# Side-chain replacements in a nanobody against methylmalonyl-CoA mutase

The starting design is a nanobody modelled against a largely helical surface of methylmalonyl-CoA mutase from unclassified Candidatus Rokubacteria. All structures and binding effects here are computed and await experimental confirmation.

Target sequence: MGTQVAARRIRVLLVKTGLDGHDRGVLVVAKALSHAGMEVIYGGLHLRPGQIAKVAAEESVDVVGLSSLSDNHRALVPRIMEELKKVGLDDVMVLLGGFIQDEDVPVMKAAGVAEVFGVGTRLEDIAKYIRTHVRPA

Starting nanobody: EVQLQASGGGLVQAGGSLRLSCAASRSISGVVYTGWYRQAPGKQRELVASIFRTGKTAYPDSVKGRFAISRDNAENTVYLQMNSLKPEDTAVYYCNTVDEDGRDFWGQGTQVTVSS

In silico complex, binder last:
Amino acid sequence: MGTQVAARRIRVLLVKTGLDGHDRGVLVVAKALSHAGMEVIYGGLHLRPGQIAKVAAEESVDVVGLSSLSDNHRALVPRIMEELKKVGLDDVMVLLGGFIQDEDVPVMKAAGVAEVFGVGTRLEDIAKYIRTHVRPA
Amino acid sequence: EVQLQASGGGLVQAGGSLRLSCAASRSISGVVYTGWYRQAPGKQRELVASIFRTGKTAYPDSVKGRFAISRDNAENTVYLQMNSLKPEDTAVYYCNTVDEDGRDFWGQGTQVTVSS
Repeated sequence: MGTQVAARRIRVLLVKTGLDGHDRGVLVVAKALSHAGMEVIYGGLHLRPGQIAKVAAEESVDVVGLSSLSDNHRALVPRIMEELKKVGLDDVMVLLGGFIQDEDVPVMKAAGVAEVFGVGTRLEDIAKYIRTHVRPA
Repeated sequence: EVQLQASGGGLVQAGGSLRLSCAASRSISGVVYTGWYRQAPGKQRELVASIFRTGKTAYPDSVKGRFAISRDNAENTVYLQMNSLKPEDTAVYYCNTVDEDGRDFWGQGTQVTVSS
């Protein structure tokens, strides 16, 4: 009988936020998550919060990963969370990575970010976090 | 441009209460985030309360159940109600807002001193 759930395919939308143009770290993460058996959708640059939510819904993602090297994450992340709620994805896992000041981490988590991964985070730790914390289907 | 005026600090005995106010110079209806922070001498500034435009609030464990943040859009003011105060709550308290455009504004601090 096929009732054993094989490794559940995890779908991750990765988005570079802001205008900083530094997407090299996002592409490295995308490669690592793909090697860990996840399906990665790269959303590109310059997506607005509503566009991010639309793609997340259209692609039926389990995780939205936001990569930021700018100071606008305190406004941008809450707006993204608002848009995700509008499309019924208020329980999707949101991760934030990049250069995030230590004092901003609690704010991001309060906004609903599940985890913040700073510069120097090991790629396998990101993959492990996702595998162990994504809600069961 | 938003100017923030934090007030309501003072000297209070342990177990007492204070209510801090953060008054904005213009409408806060477009503000996506307001936070209260505190900094004691020799310590890093820490977040003690958050309120988002959606009304969602959050608190660290050190103050959860004792502190309550609220917003009055009609008065363009955010409040921090602090109950069951402890000497460890002694600090300068700062408010911060972030608008839709990513601009953030900080008030000057208000001193809270809790005596035993």

Numbering is sequential along each chain and follows no antibody scheme. Binder Phe52 rests on a nonpolar patch formed by target Pro78, Ala110 and Ala111, while binder Tyr33 meets target Val107. Salt bridges join binder Arg45, Arg53 and Asp104 to target Glu103, Glu82 and Arg74, respectively. Each mutant derives from and is compared with the reference, the best design so far.

## F52L

Leucine replaces Phe52 in CDR2, whose ring touches target Pro78, Ala110 and Ala111. Per the model, binding moves sharply upward, and this mutant becomes the reference. Leu52 retains target Pro78 and Ala111. Binder Lys56 gains packing against target Ala110, and binder Ala58 against target Pro106 and Val107, although binder Leu47 leaves Val107. The smaller side chain may let CDR2 settle closer.

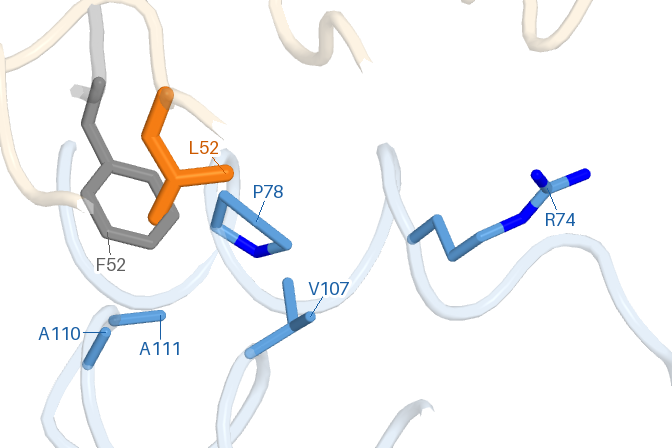
F52L, with the old side chain gray, the new one orange, and target Arg74, Pro78, Val107, Ala110 and Ala111 blue. The close-ups each come from a single predicted structure, whose polar contacts are dashed; a bond that most other predictions lack is treated as absent in the text.

## N96E

Asn96 in CDR3, which hydrogen-bonds to target Arg74, becomes glutamate. This form is predicted to grip the target far less tightly and is discarded. It cannot be placed reliably. Despite the complementary charge, glutamate may be too long or too costly to bury here.

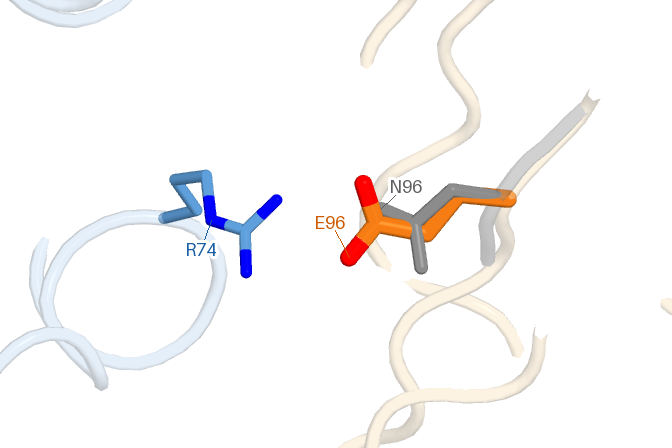
N96E overlaid on the reference pose beside target Arg74.

## L52I

Leu52, touching target Pro78 and Ala111, becomes isoleucine. L52I makes for a much worse predicted binder, so leucine stays. No dependable binding arrangement emerges. Because the residues are isomers, shape probably matters, with branching next to the backbone fitting poorly.

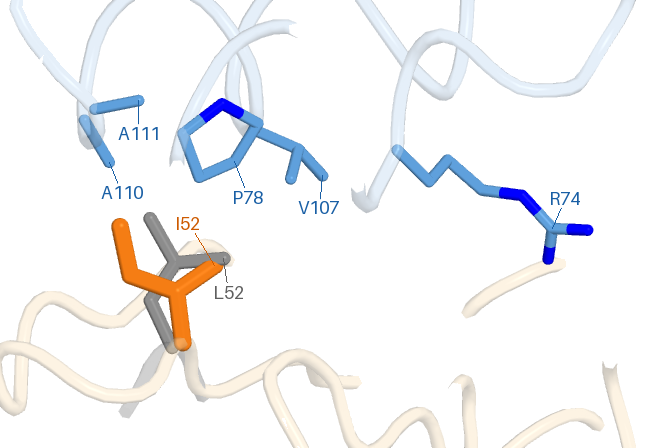
L52I superimposed on the reference pose near target Pro78, Val107 and Ala111.

## G102T

Threonine replaces Gly102, a CDR3 residue without persistent target contact. Computed binding rises, and the replacement is kept. Thr102 lies against Asn72 in a target loop, probably extending the interface where glycine has no side chain to offer.

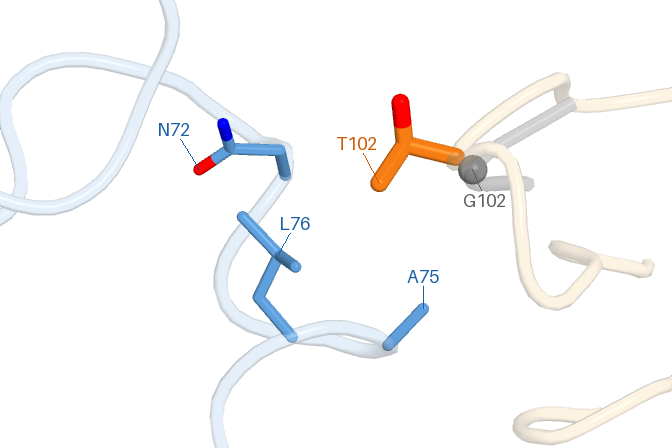
G102T with target Asn72, Ala75 and Leu76.

## D99T

Asp99 in CDR3, which only grazes target Ala75, becomes threonine. The D99T form is expected to hold the target far more weakly and is dropped. Its placement is uncertain. So marginal a contact does not explain the loss, although aspartate might support the loop's conformation.

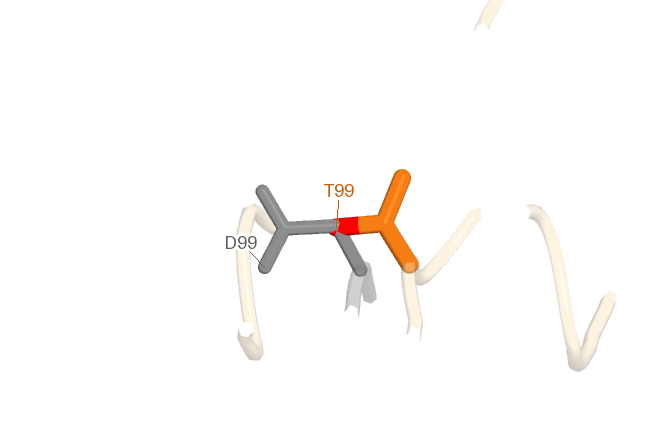
D99T, with no target residue near enough to draw.

## G30N, V98I and D104S

These replacements alter Gly30 in CDR1 and Val98 and Asp104 in CDR3. In the reference, Val98 touches target Ala75, while neither Gly30 nor, by now, Asp104 holds a steady contact. Together they make for a better predicted binder, and all are carried forward. Ile98 reaches target Arg74 as well as Ala75, whereas Asn30 and Ser104 have no lasting target partner. Added packing is a plausible contributor, but the individual effects cannot be separated.

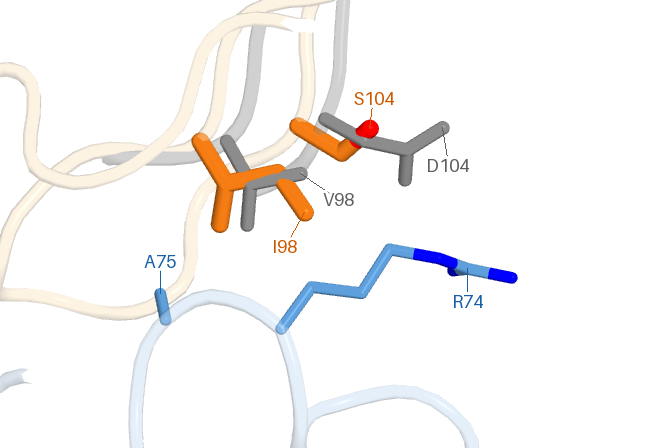
V98I and D104S with target Arg74 and Ala75.

## I98R

Arginine replaces Ile98, which lies against target Arg74 and Ala75. Modelled binding falls steeply, and isoleucine stays. The mutant finds no well-defined position, possibly because a long, positive side chain is repelled by target Arg74.

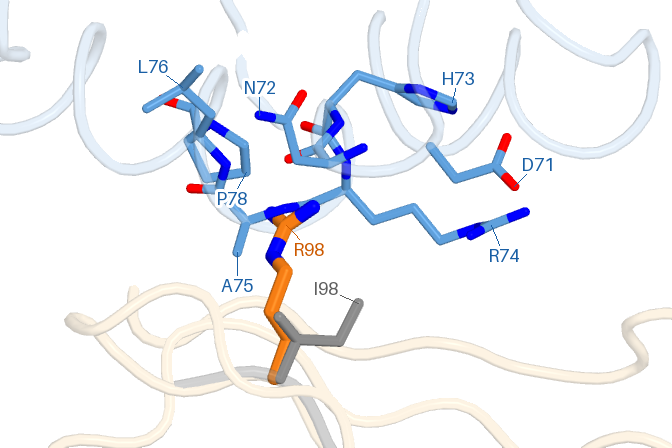
I98R overlaid on the reference pose near target Asn72, Arg74 and Ala75.

## Y33M, L52Y and R53K

This mutant alters Tyr33 (touching target Arg74 and Val107), Leu52 (touching target Pro78 and Ala111) and Arg53 (salt-bridged to target Glu82, near the like-charged target Arg79). Its predicted grip is far looser, and it is set aside. The complex is poorly defined. Crowding by Tyr52 or loss of the Tyr33 ring could contribute, but no replacement is tested alone.

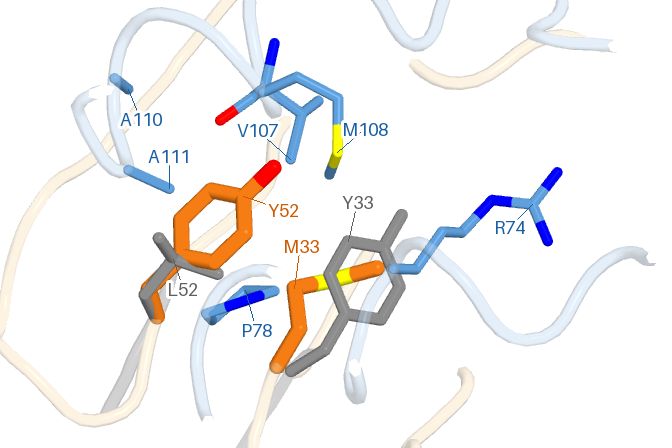
L52Y and Y33M laid onto the reference pose near target Arg74, Pro78, Val107 and Ala111.

## T54D

Thr54 in CDR2, resting against target Glu82, becomes aspartate. T54D makes for an essentially unchanged binder in the model, and the reference stands. Asp54 has no stable target contact, suggesting that the threonine contact contributes little.

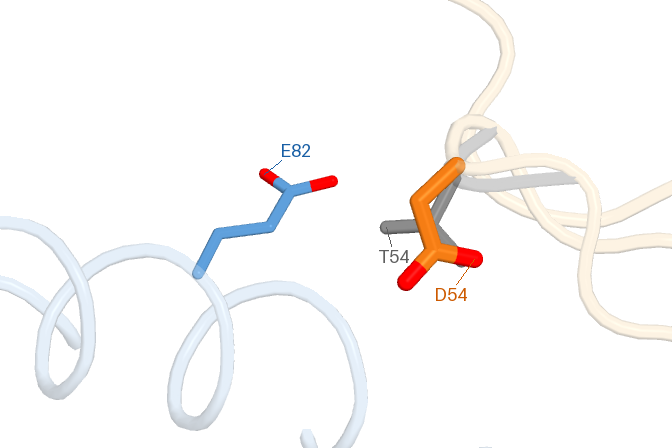
T54D with target Glu82.

## Y33E, L52I and E100P

Before these replacements, binder Tyr33 touches target Arg74 and Val107, and binder Leu52 touches target Pro78 and Ala111. Binder Glu100 lies against target Arg79, with a backbone hydrogen bond between them. Computed binding drops sharply, and none is kept. No reliable complex is obtained. L52I is damaging alone and may suffice to explain this, leaving the other effects unknown.

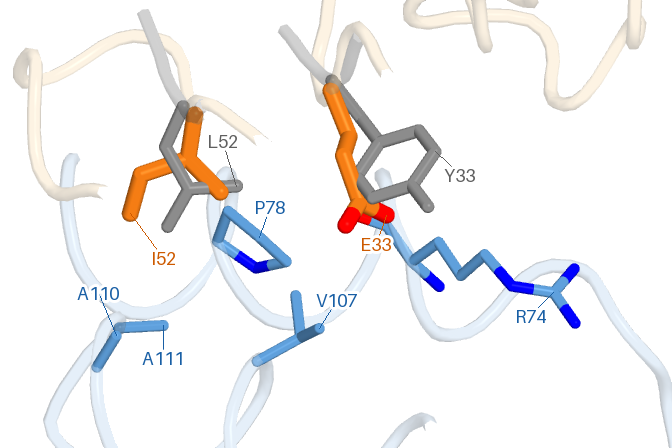
L52I and Y33E superimposed on the reference pose near target Arg74, Pro78 and Val107.

## Y33A, S50L and L52V

This mutant changes Tyr33 and Ser50, which both meet target Val107, and Leu52, which meets target Pro78 and Ala111. The tyrosine also touches target Arg74. The resulting form is predicted to hold on far less tightly and is discarded. Its orientation is unresolved. Lost packing at binder positions 33 and 52, or added bulk at 50, could each be responsible.

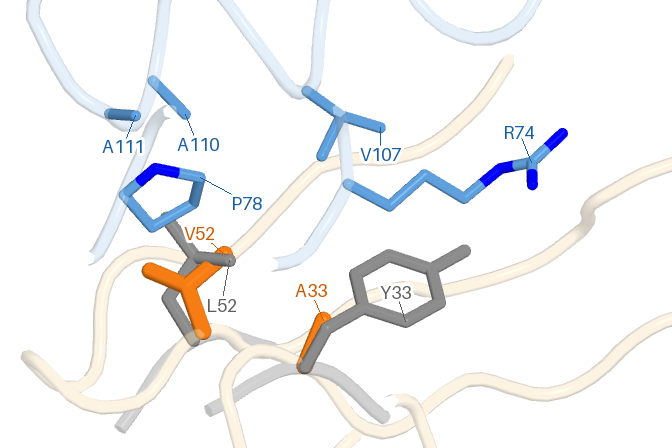
L52V and Y33A overlaid on the reference pose near target Arg74, Pro78, Val107 and Ala111.

## L52F

Leu52, against target Pro78 and Ala111, reverts to phenylalanine. This makes for a much worse computed binder, so leucine remains. Phe52 keeps those contacts and adds target Val107 and Ala110, but binder Val32 loses target Pro78 and binder Ala58 loses target Pro106. The ring may prop its neighbours away from the surface even while touching more of it itself.

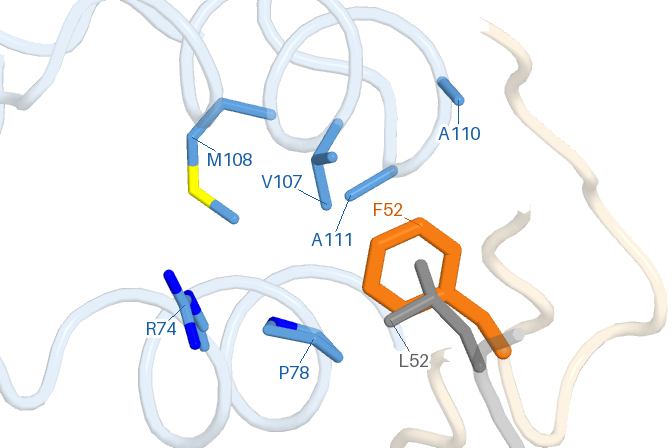
L52F with target Pro78, Val107, Ala110 and Ala111.

## K56H

Histidine replaces Lys56 in CDR2, which leans on target Ala110. Per the model, binding moves neither clearly up nor down, and lysine is retained. His56 preserves that contact, although the backbone hydrogen bond between binder Glu100 and target Arg79 disappears. Either side chain seems able to supply the packing.

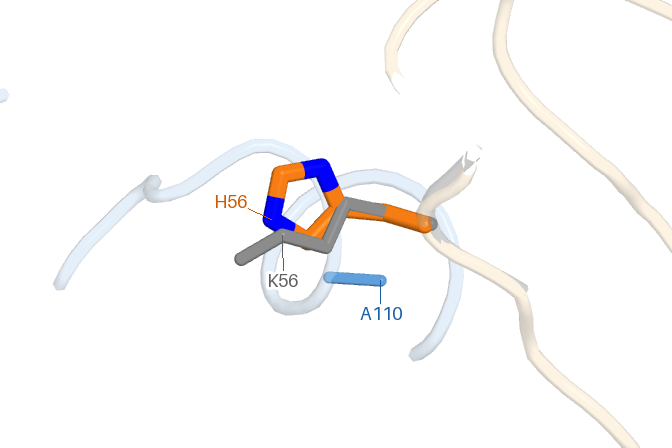
K56H with target Ala110.

## V32E

Val32 in CDR1, nestled against target Ala75, Pro78 and Arg79, becomes glutamate. The V32E form has a far weaker predicted grip and is dropped. It cannot be positioned with confidence. Burying a charge against alanine and proline probably costs more than any attraction to the arginine returns.

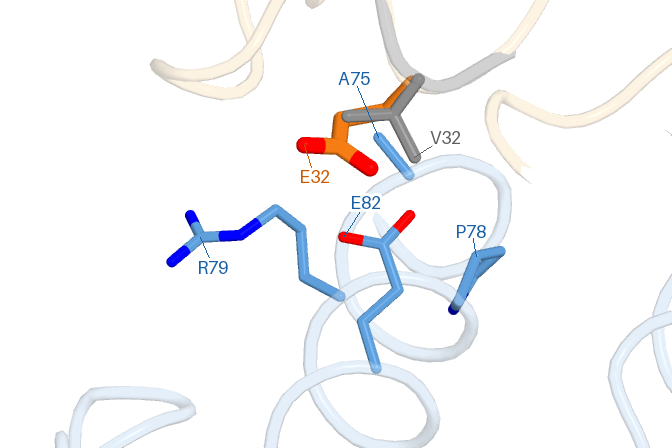
V32E laid onto the reference pose near target Ala75, Pro78, Arg79 and Glu82.

## Y33H

Tyr33 in CDR1, spanning target Arg74 and Val107, becomes histidine. Y33H makes for a worse modelled binder, and tyrosine stays. His33 keeps target Arg74 but loses Val107, suggesting that the smaller, more polar ring cannot bridge them.

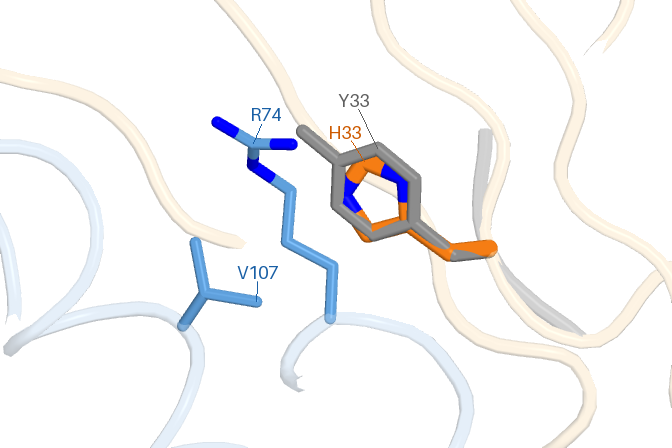
Y33H with target Arg74 and Val107.

## S50H

Histidine replaces Ser50 in CDR2, which abuts target Val107. Predicted binding moves far downward, and the reference is unchanged. No trustworthy arrangement results, probably because this position has little room for a ring.

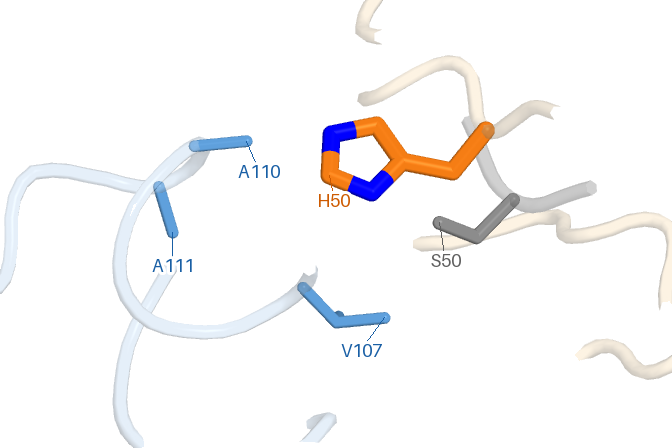
S50H overlaid on the reference pose near target Val107, Ala110 and Ala111.

## The design carrying G30N, F52L, V98I, G102T and D104S

The best design overall carries these five replacements. It is predicted to bind far better than the starting nanobody, with a confidently modelled interface.

Final nanobody: EVQLQASGGGLVQAGGSLRLSCAASRSISNVVYTGWYRQAPGKQRELVASILRTGKTAYPDSVKGRFAISRDNAENTVYLQMNSLKPEDTAVYYCNTIDEDTRSFWGQGTQVTVSS

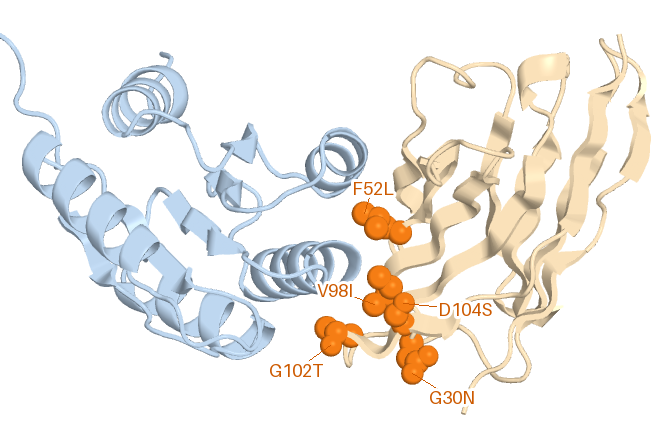
The final complex, with the target pale blue, the binder pale orange and side chains differing from the start as orange spheres.

The predictions favor closely fitted, largely nonpolar packing against the target's helices. At binder position 52, they prefer leucine to phenylalanine or isoleucine for covering target Pro78 and Ala111. They also favor binder Tyr33 spanning target Arg74 and Val107, nonpolar side chains at binder positions 32 and 98 beside target Ala75, a small residue at 50, and binder Thr102 reaching target Asn72. Binder Arg53 keeps its salt bridge to target Glu82, although its contribution is not isolated.

Binder positions 54 and 56 tolerate the replacements tried, whereas Asn96 and Asp99 are best retained. The changes to avoid in the binder, by these predictions, are glutamate at 32 or 96, arginine at 98, bulk at 50 and a smaller ring at 33. A nearby target arginine does not by itself make an acidic replacement favorable.